Biochemist: The target is a bacterial thioredoxin-dependent peroxiredoxin.

Target sequence: MLYVYPKDDTPGCTREACDFRDSATLRAHGAAILGLSRDDAASHGKFAEKYSLPFPLLSDPEAEYIRAIGAWGTKNMYGKVSEGIKRQTFLIGPDGRLVKSWLAVQVDGHADAVAAAIDKDRAAHE

Starting minibinder: MSKKERLLMLLKQFEKFLKIMEEFSKRSKKPDSRLMREYLKTYKRFAESVKKSDDEDYVLLELILKIIIKNMIEEIKYYKKNA

Predicted structure:
């Protein structure tokens, strides 16, 4: 799975990362977890060390790949309109196909939702 | 070049850079064996996916492999500079 998040070491992004880290279901399935943000490698290193994040955090400072996958767009932040990273998650199955995508992630319950989607996909292939 | 051939080429690059990073990790005073295990797990998942894939609907898979390879190149540059 690939998840796109706005910025290292912020409350929502930290909770999302820790929830993925702590998901027994993701671990039991051997899910490959990849994080993606615009932060540089030094920031990712500090973030991962601070919160013991075991999975790779990928850096895209120019948002080249973030834009290519569609995780870039217009935001409304308390009446201020800007462009930036959208919180998104992409679940890819063992056959390389997109199982499910979350294009407007709400952090609360998100790791459980991804885990449930994996359970559902595995049950469909049994 | 087909999408599957591009994916296979990227997968070979991933494996190559994994071997390079593993050698630098062995020389490190603080090897990050947990991160290396996750990269190896990621490689195995991508290898399985590429093997089972056809030439349809794998643009996202290709993009993710490219991001990974770009980041591994930067990690290797860091290790060479600080070796």
């Amino acid at each position: 799975m690939l998840y796109v998040y706005p910025k290292d070491d912020t409350p929502g992004c930290t909770r999302e990362a820790c929830d993925f880290r702590d998901s027994a279901t993701l671990r039991a399935h051997g899910a490959a977890i990849l994080g993606l943000s615009r932060d540089d490698a030094a920031s990712h290193g500090k973030f991962a060390e601070k919160y013991s994040l075991p999975f790779p955090l990928l850096s895209d400072p120019e948002a080249e790949y973030i834009r290519a996958i569609g995780a870039w767009g217009t935001k409304n932040m308390y009446g201020k309109v800007s462009e930036g990273i959208k919180r998104q998650t992409f679940l890819i199955g063992p056959d390389g196909r997109l199982v499910k995508s979350w294009l407007a992630v709400q952090v609360d319950g998100h790791a459980d939702a991804v885990a449930a989607a994996i359970d559902k996909d595995r049950a469909a292939h049994e | 070049m087909s999408k599957k051939e591009r994916l296979l080429m990227l997968l070979k690059q991933f494996e190559k850079f994994l071997k390079i990073m593993e050698e630098f990790s062995k020389r490190s005073k603080k090897p990050d064996s947990r991160l290396m295990r996750e990269y190896l797990k990621t490689y195995k998942r991508f290898a399985e996916s590429v093997k089972k894939s056809d030439d349809e609907d794998y643009v996202l898979l290709e993009l993710i492999l490219k991001i990974i390879i770009k980041n591994m190149i930067e990690e290797i540059k860091y290790y060479k500079k600080n070796a």

Structural biologist: Every structure and outcome here is a computer prediction of binding, not a measurement.

Biochemist: The first round makes E38W and I67A in the binder. E38, on helix 2, lies against target P54, F55 and P56; I67, on helix 3, meets target L58 and Y65. What happens?

Structural biologist: The design ranks worse. W38 spreads onto target A32, I33 and L34, but binder K41, T42 and R45 lose contacts in that area, so the indole may displace its neighbours. A67 is too short to reach target L58.

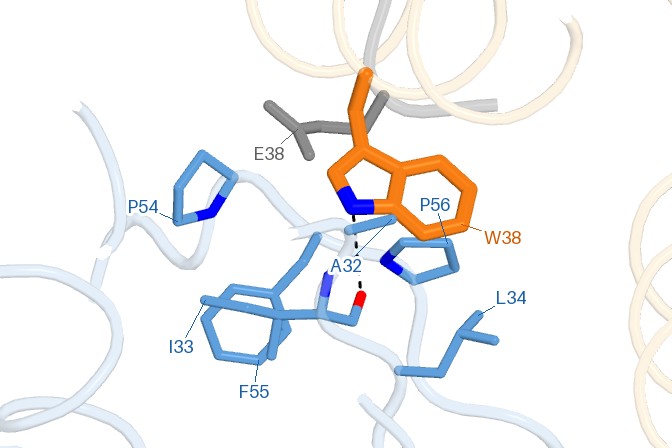
E38W beside target A32, I33, L34 and P54 to P56, with the old side chain gray, the new one orange and target residues blue. Throughout, dashed lines are the polar contacts of just the one model drawn; only those that persist from model to model count as bonds in the text.

Biochemist: Back on the starting design, what about L35F with E48D? Both are on helix 2, where L35 touches target P56 and E48 grazes target P94.

Structural biologist: Predicted affinity falls. F35 adds target P54 and F55, while D48 loses touch. Binder K41 and T42 again give up contacts, perhaps because the ring shifts the helix.

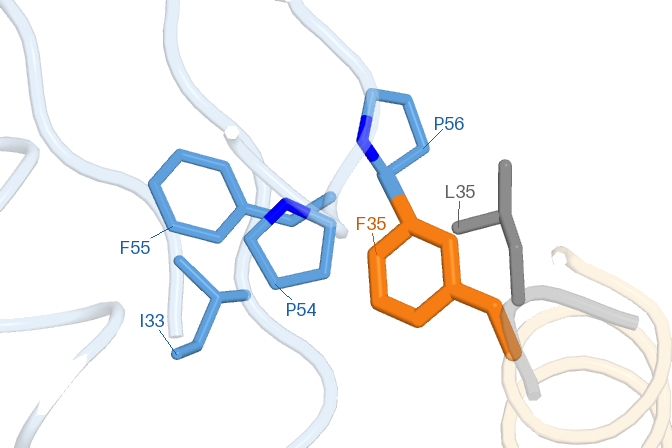
L35F near target I33 and P54 to P56, with the old binder laid onto the new pose.

Biochemist: And E38F with R45E? Further along helix 2, R45 hydrogen-bonds to the backbone of target H29 and G30, though it sits near the like-charged R122.

Structural biologist: That is predicted to be deleterious. F38 keeps only target P56, and E45 loses both hydrogen bonds. Glutamate cannot donate to backbone carbonyls, which may outweigh any relief from repulsion.

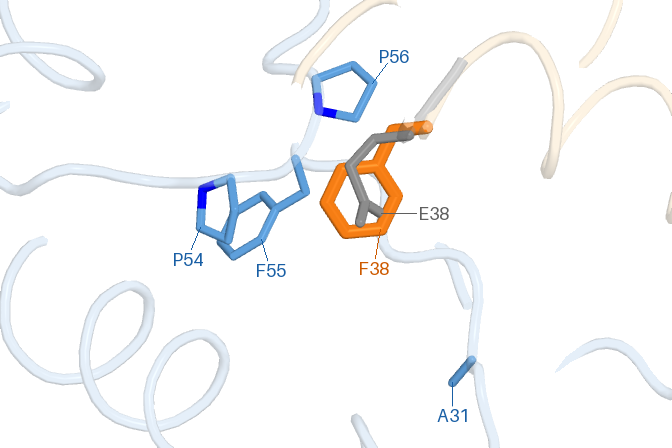
E38F with target A31, P54, F55 and P56.

Biochemist: Next come E48R and D54E. E48 only skims target P94, while D54, in the loop before helix 3, forms a salt bridge with target R97.

Structural biologist: The ranking hardly moves, so neither is kept. R48 settles against target P94, E54 loses the bridge, and binder K70 gains one with target D60. These changes may cancel, or simply matter little.

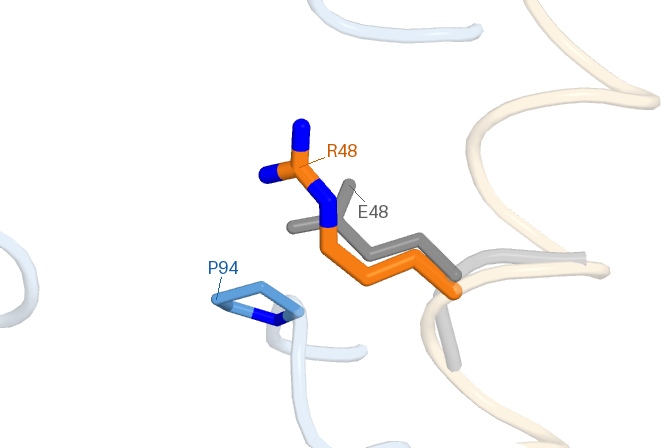
E48R next to target P94.

Biochemist: What of S53G and E75M? Loop residue S53 brushes target D95, and E75 on helix 3 has no lasting contact.

Structural biologist: The pair is predicted to be neutral and is set aside. G53 still brushes target D95 and M75 stays clear, leaving the interface much as it was.

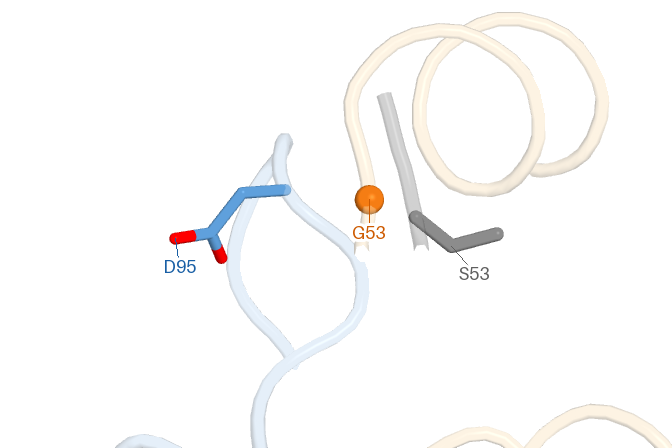
S53G next to target D95.

Biochemist: Now two aromatics, R34Y and I67F. Binder R34, on helix 2, rests on target P54, and I67 on target L58 and Y65.

Structural biologist: This ranks far worse. The complex has no reliable predicted arrangement, so I cannot describe new contacts or say which mutation is responsible.

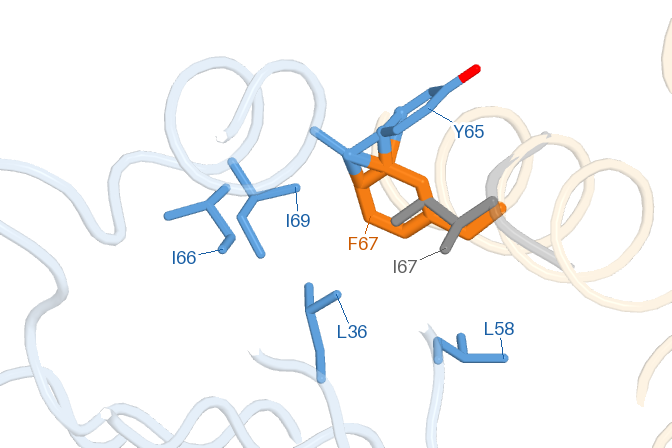
I67F with target L36, L58, Y65, I66 and I69.

Biochemist: How about Y39H and T42H on helix 2? Y39 contacts target P56, and T42 contacts target L34.

Structural biologist: The modelled interaction gets stronger, making this the best design so far, and both are carried forward. H39 adds target F55. H42 reaches target A32, I33, F55 and P56 and hydrogen-bonds to the I33 backbone, while binder Y43 now meets target L34 and P56. Histidine offers a compact ring with polar nitrogens, which plausibly suits this mix of nonpolar surface and exposed backbone. Neither mutation can be credited alone.

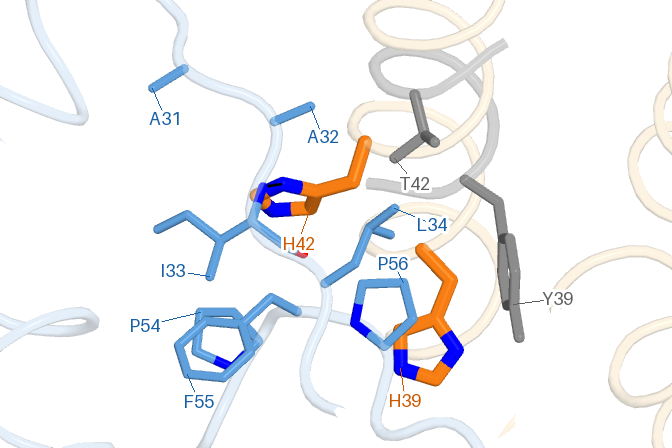
T42H and Y39H with target A31 to L34 and P54 to P56.

Biochemist: From that design, take H42F and F46K. H42 has the contacts you just described; F46, a turn along, lightly touches target A32, L34 and I92.

Structural biologist: Predicted affinity falls sharply, and the binder shifts position. F42 retains only target A32, while K46 reaches target I92 through G96. Phenylalanine cannot make histidine's hydrogen bond, a likely cost, though the lysine may also pull the helix away.

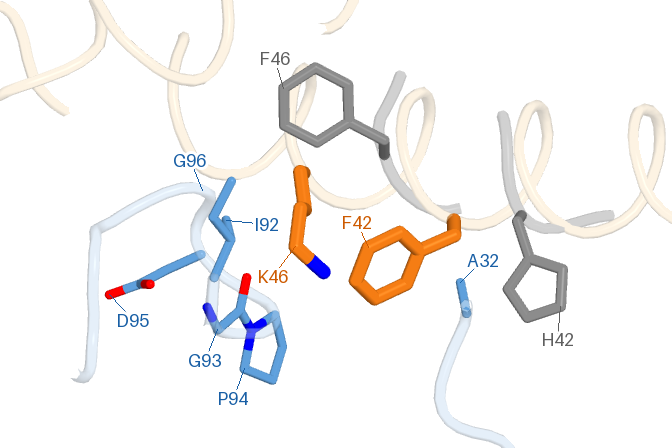
H42F and F46K with target A32 and I92 to G96, the old binder laid onto the new pose.

Biochemist: Then H39L with D54S? H39 sits against target F55 and P56, and D54 pairs with target R97.

Structural biologist: The modelled interaction gets much weaker. L39 moves to target L34, S54 loses contact, and binder H42 loses its hydrogen bond. I suspect the two histidines seat each other, though the missing salt bridge could contribute.

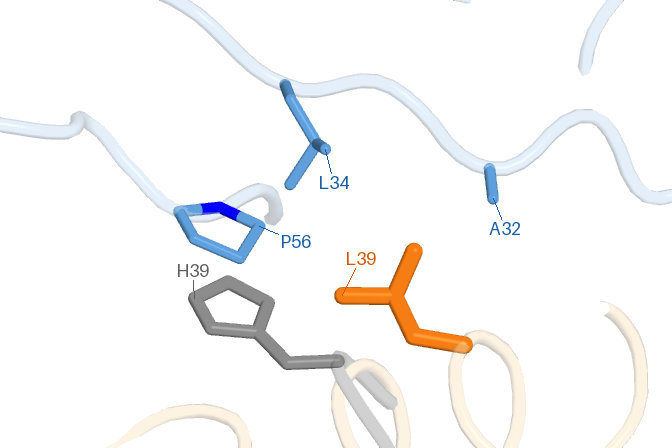
H39L with target A32, L34 and P56, the old binder laid onto the new pose.

Biochemist: On helix 3, what do L60M and N71L do? Binder L60 touches target F90 and I92. N71 meets target L58 and S59, hydrogen-bonding to the S59 backbone.

Structural biologist: They are predicted to be strongly deleterious. M60 trades target I92 for I69, and L71 keeps only target L58. Leucine has no amide to replace asparagine's hydrogen bond, which may explain part of the drop.

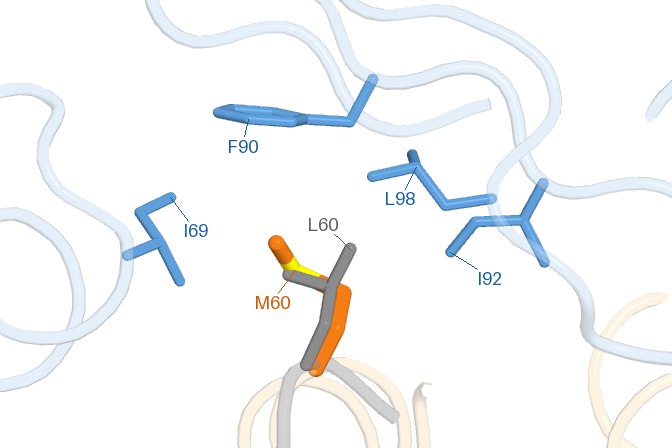
L60M among target I69, F90, I92 and L98.

Biochemist: Consider I64E and I67L, on the same helix. I64 contacts target L2, and I67 now contacts target L36, L58 and Y65.

Structural biologist: The result ranks worse. Both positions keep their partners, but binder L60, L61 and L63 each lose a nonpolar contact. A carboxylate beside target L2 is probably costly to shield from water. Binder D32 also comes near target E49, a like charge.

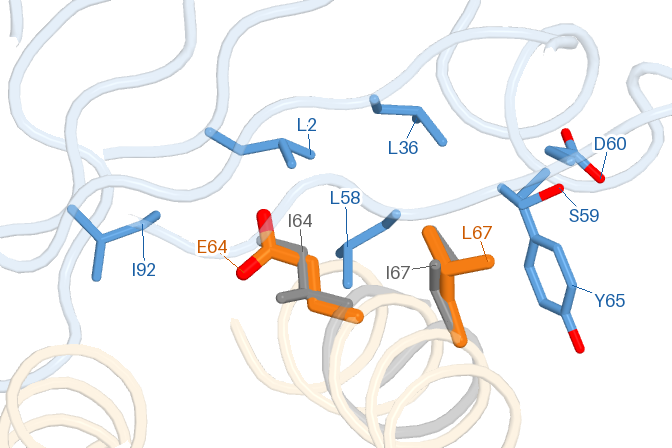
I67L and I64E with target L2, L36, L58, S59, D60, Y65 and I92.

Biochemist: What about K52F with I68Y? K52, on helix 2, lies against target D95, and I68, on helix 3, against target L58.

Structural biologist: Predicted affinity drops steeply. F52 loses contact, and binder S49 lets go of target P94 and G96. Y68 gains target L34 as binder Y43 loses it, suggesting crowding. Removing a positive charge beside an aspartate may hurt too.

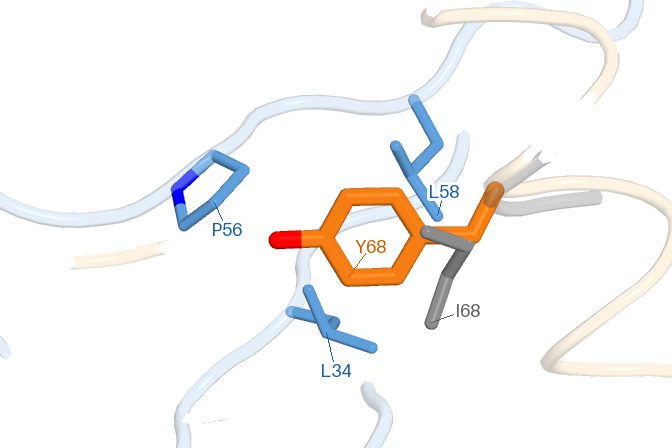
I68Y with target L34, P56 and L58.

Biochemist: Suppose D54E is paired with I67L, altering the bridge to target R97 and the contact with target L36, L58 and Y65.

Structural biologist: The ranking is about level, and neither is kept. E54 merely grazes target D95, while L67 holds all three partners. Leucine seems tolerated, which points to I64E as the likelier problem in the earlier pairing.

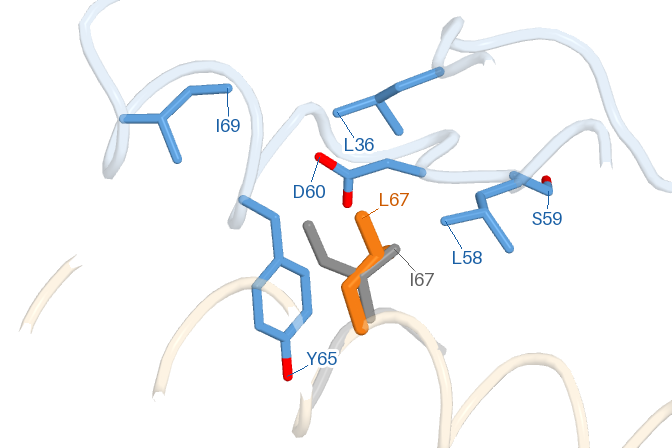
I67L with target L36, L58, S59, D60, Y65 and I69.

Biochemist: And D54Q with L63Y? That removes the charge facing target R97 and enlarges a helix 3 residue touching target A68 and I69.

Structural biologist: Predicted affinity is essentially unchanged, so the best design so far stands. Q54 only skims target D95 and R97, and Y63 adds target Y65. The bridge looks dispensable, and position 63 appears to have spare room.

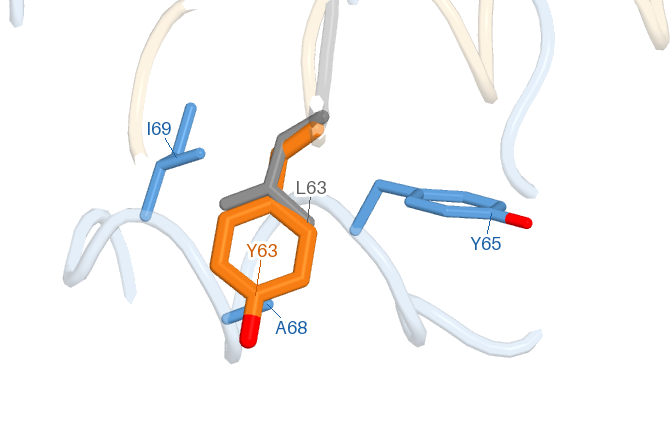
L63Y with target Y65, A68 and I69.

Biochemist: What if D54W replaces that bridging aspartate, and I67F puts a ring against target L36, L58 and Y65?

Structural biologist: It ranks far worse. W54 makes only glancing contacts. F67 adds target D60, but binder L60, K66 and I68 each lose a partner. Both designs containing F67 fare badly, so the ring may be too bulky, though it never appears alone.

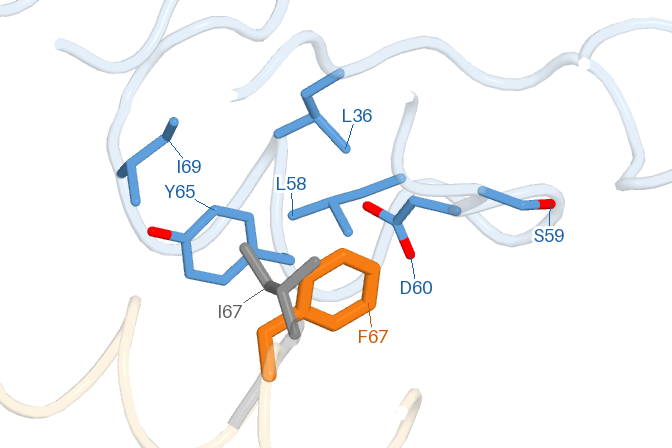
I67F with target L36, L58, S59, D60, Y65 and I69.

Biochemist: Next are D57P and I68Q. D57, in the loop before helix 3, brushes target L98, and I68 rests on target L58.

Structural biologist: The modelled interaction weakens. P57 meets target R97 and L98, and Q68 adds target L34, while binder L60 loses target I92. A polar amide may sit poorly between two leucines, or proline may constrain the loop.

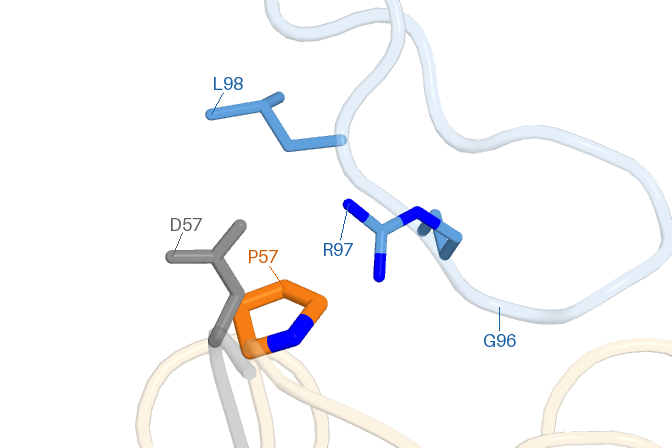
D57P with target G96, R97 and L98.

Biochemist: How do F14L and S53A fare? F14, on helix 1, makes no regular contact with the target, and S53 grazes target D95 and G96.

Structural biologist: They are predicted to be beneficial, and both are carried into a new best design so far. L14 stays off the target and A53 grazes the same residues, so the contacts do not explain the gain.

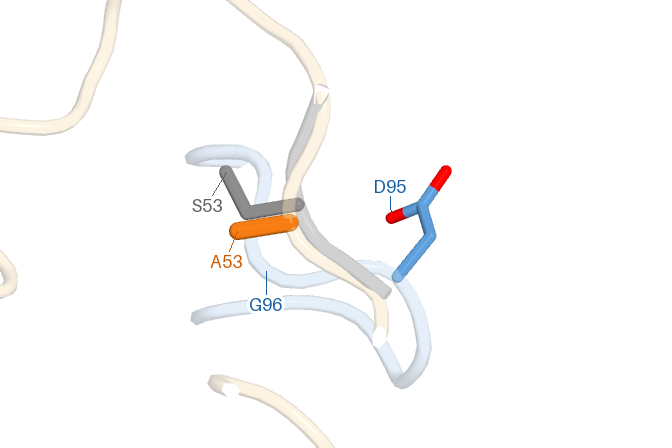
S53A beside target D95 and G96.

Biochemist: On that design, what about L18I and L63I? L18, on helix 1, is clear of the target, and L63 touches target A68.

Structural biologist: The prediction is neutral, so both are dropped. I18 remains clear, while I63 adds target Y65 and I69. As with tyrosine, extra contact from position 63 brings no evident gain.

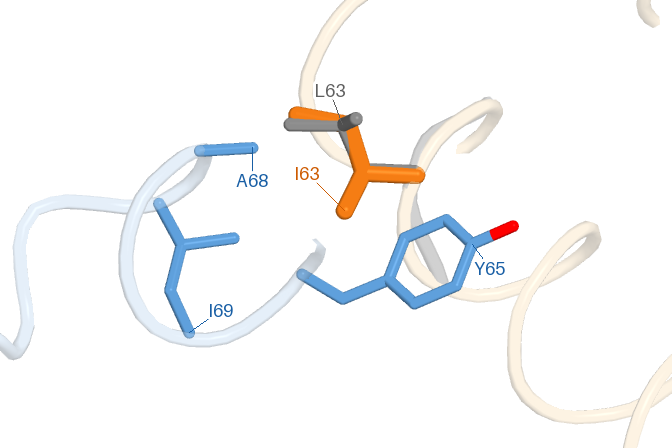
L63I with target Y65, A68 and I69.

Biochemist: Which design is best overall?

Structural biologist: The one carrying F14L, Y39H, T42H and S53A. It ranks far better than the start, with a confidently predicted interface.

Final sequence: MSKKERLLMLLKQLEKFLKIMEEFSKRSKKPDSRLMREHLKHYKRFAESVKKADDEDYVLLELILKIIIKNMIEEIKYYKKNA

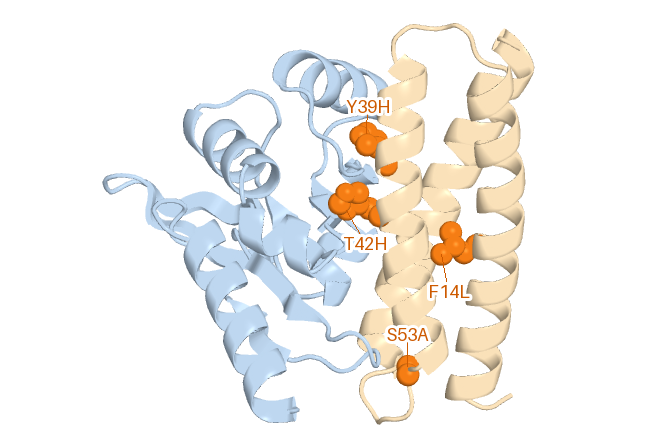
The final complex, with the target pale blue, the binder pale orange and side chains that differ from the start as orange spheres.

Biochemist: So what does this target want from a binder?

Structural biologist: On helix 2, the predictions favor histidines at 39 and 42, covering target F55 and P56. In the final model, H39 hydrogen-bonds to the backbone of target L53 and F55, and H42 to that of target I33 and P54. Binder Y43 and F46 cover target L34, and K52 meets target D95.

On helix 3, they favor medium-sized aliphatic side chains: L60 against target F90, I64 against target L2, isoleucine or leucine at 67 against target L58 and Y65, and I68 against target L58. Binder N71 supplies a hydrogen bond to the target S59 backbone. Position 63 is more permissive, and the salt bridge from position 54 seems optional.

Since the mutations come in pairs, individual blame is an inference. Still, the predictions argue against nonpolar replacements at 39, 42 and 71, a charge at 64, alanine at 67, glutamine at 68, and aromatic rings at 35, 38, 52, 67 or 68. A larger side chain often gains contacts of its own while its neighbours lose theirs.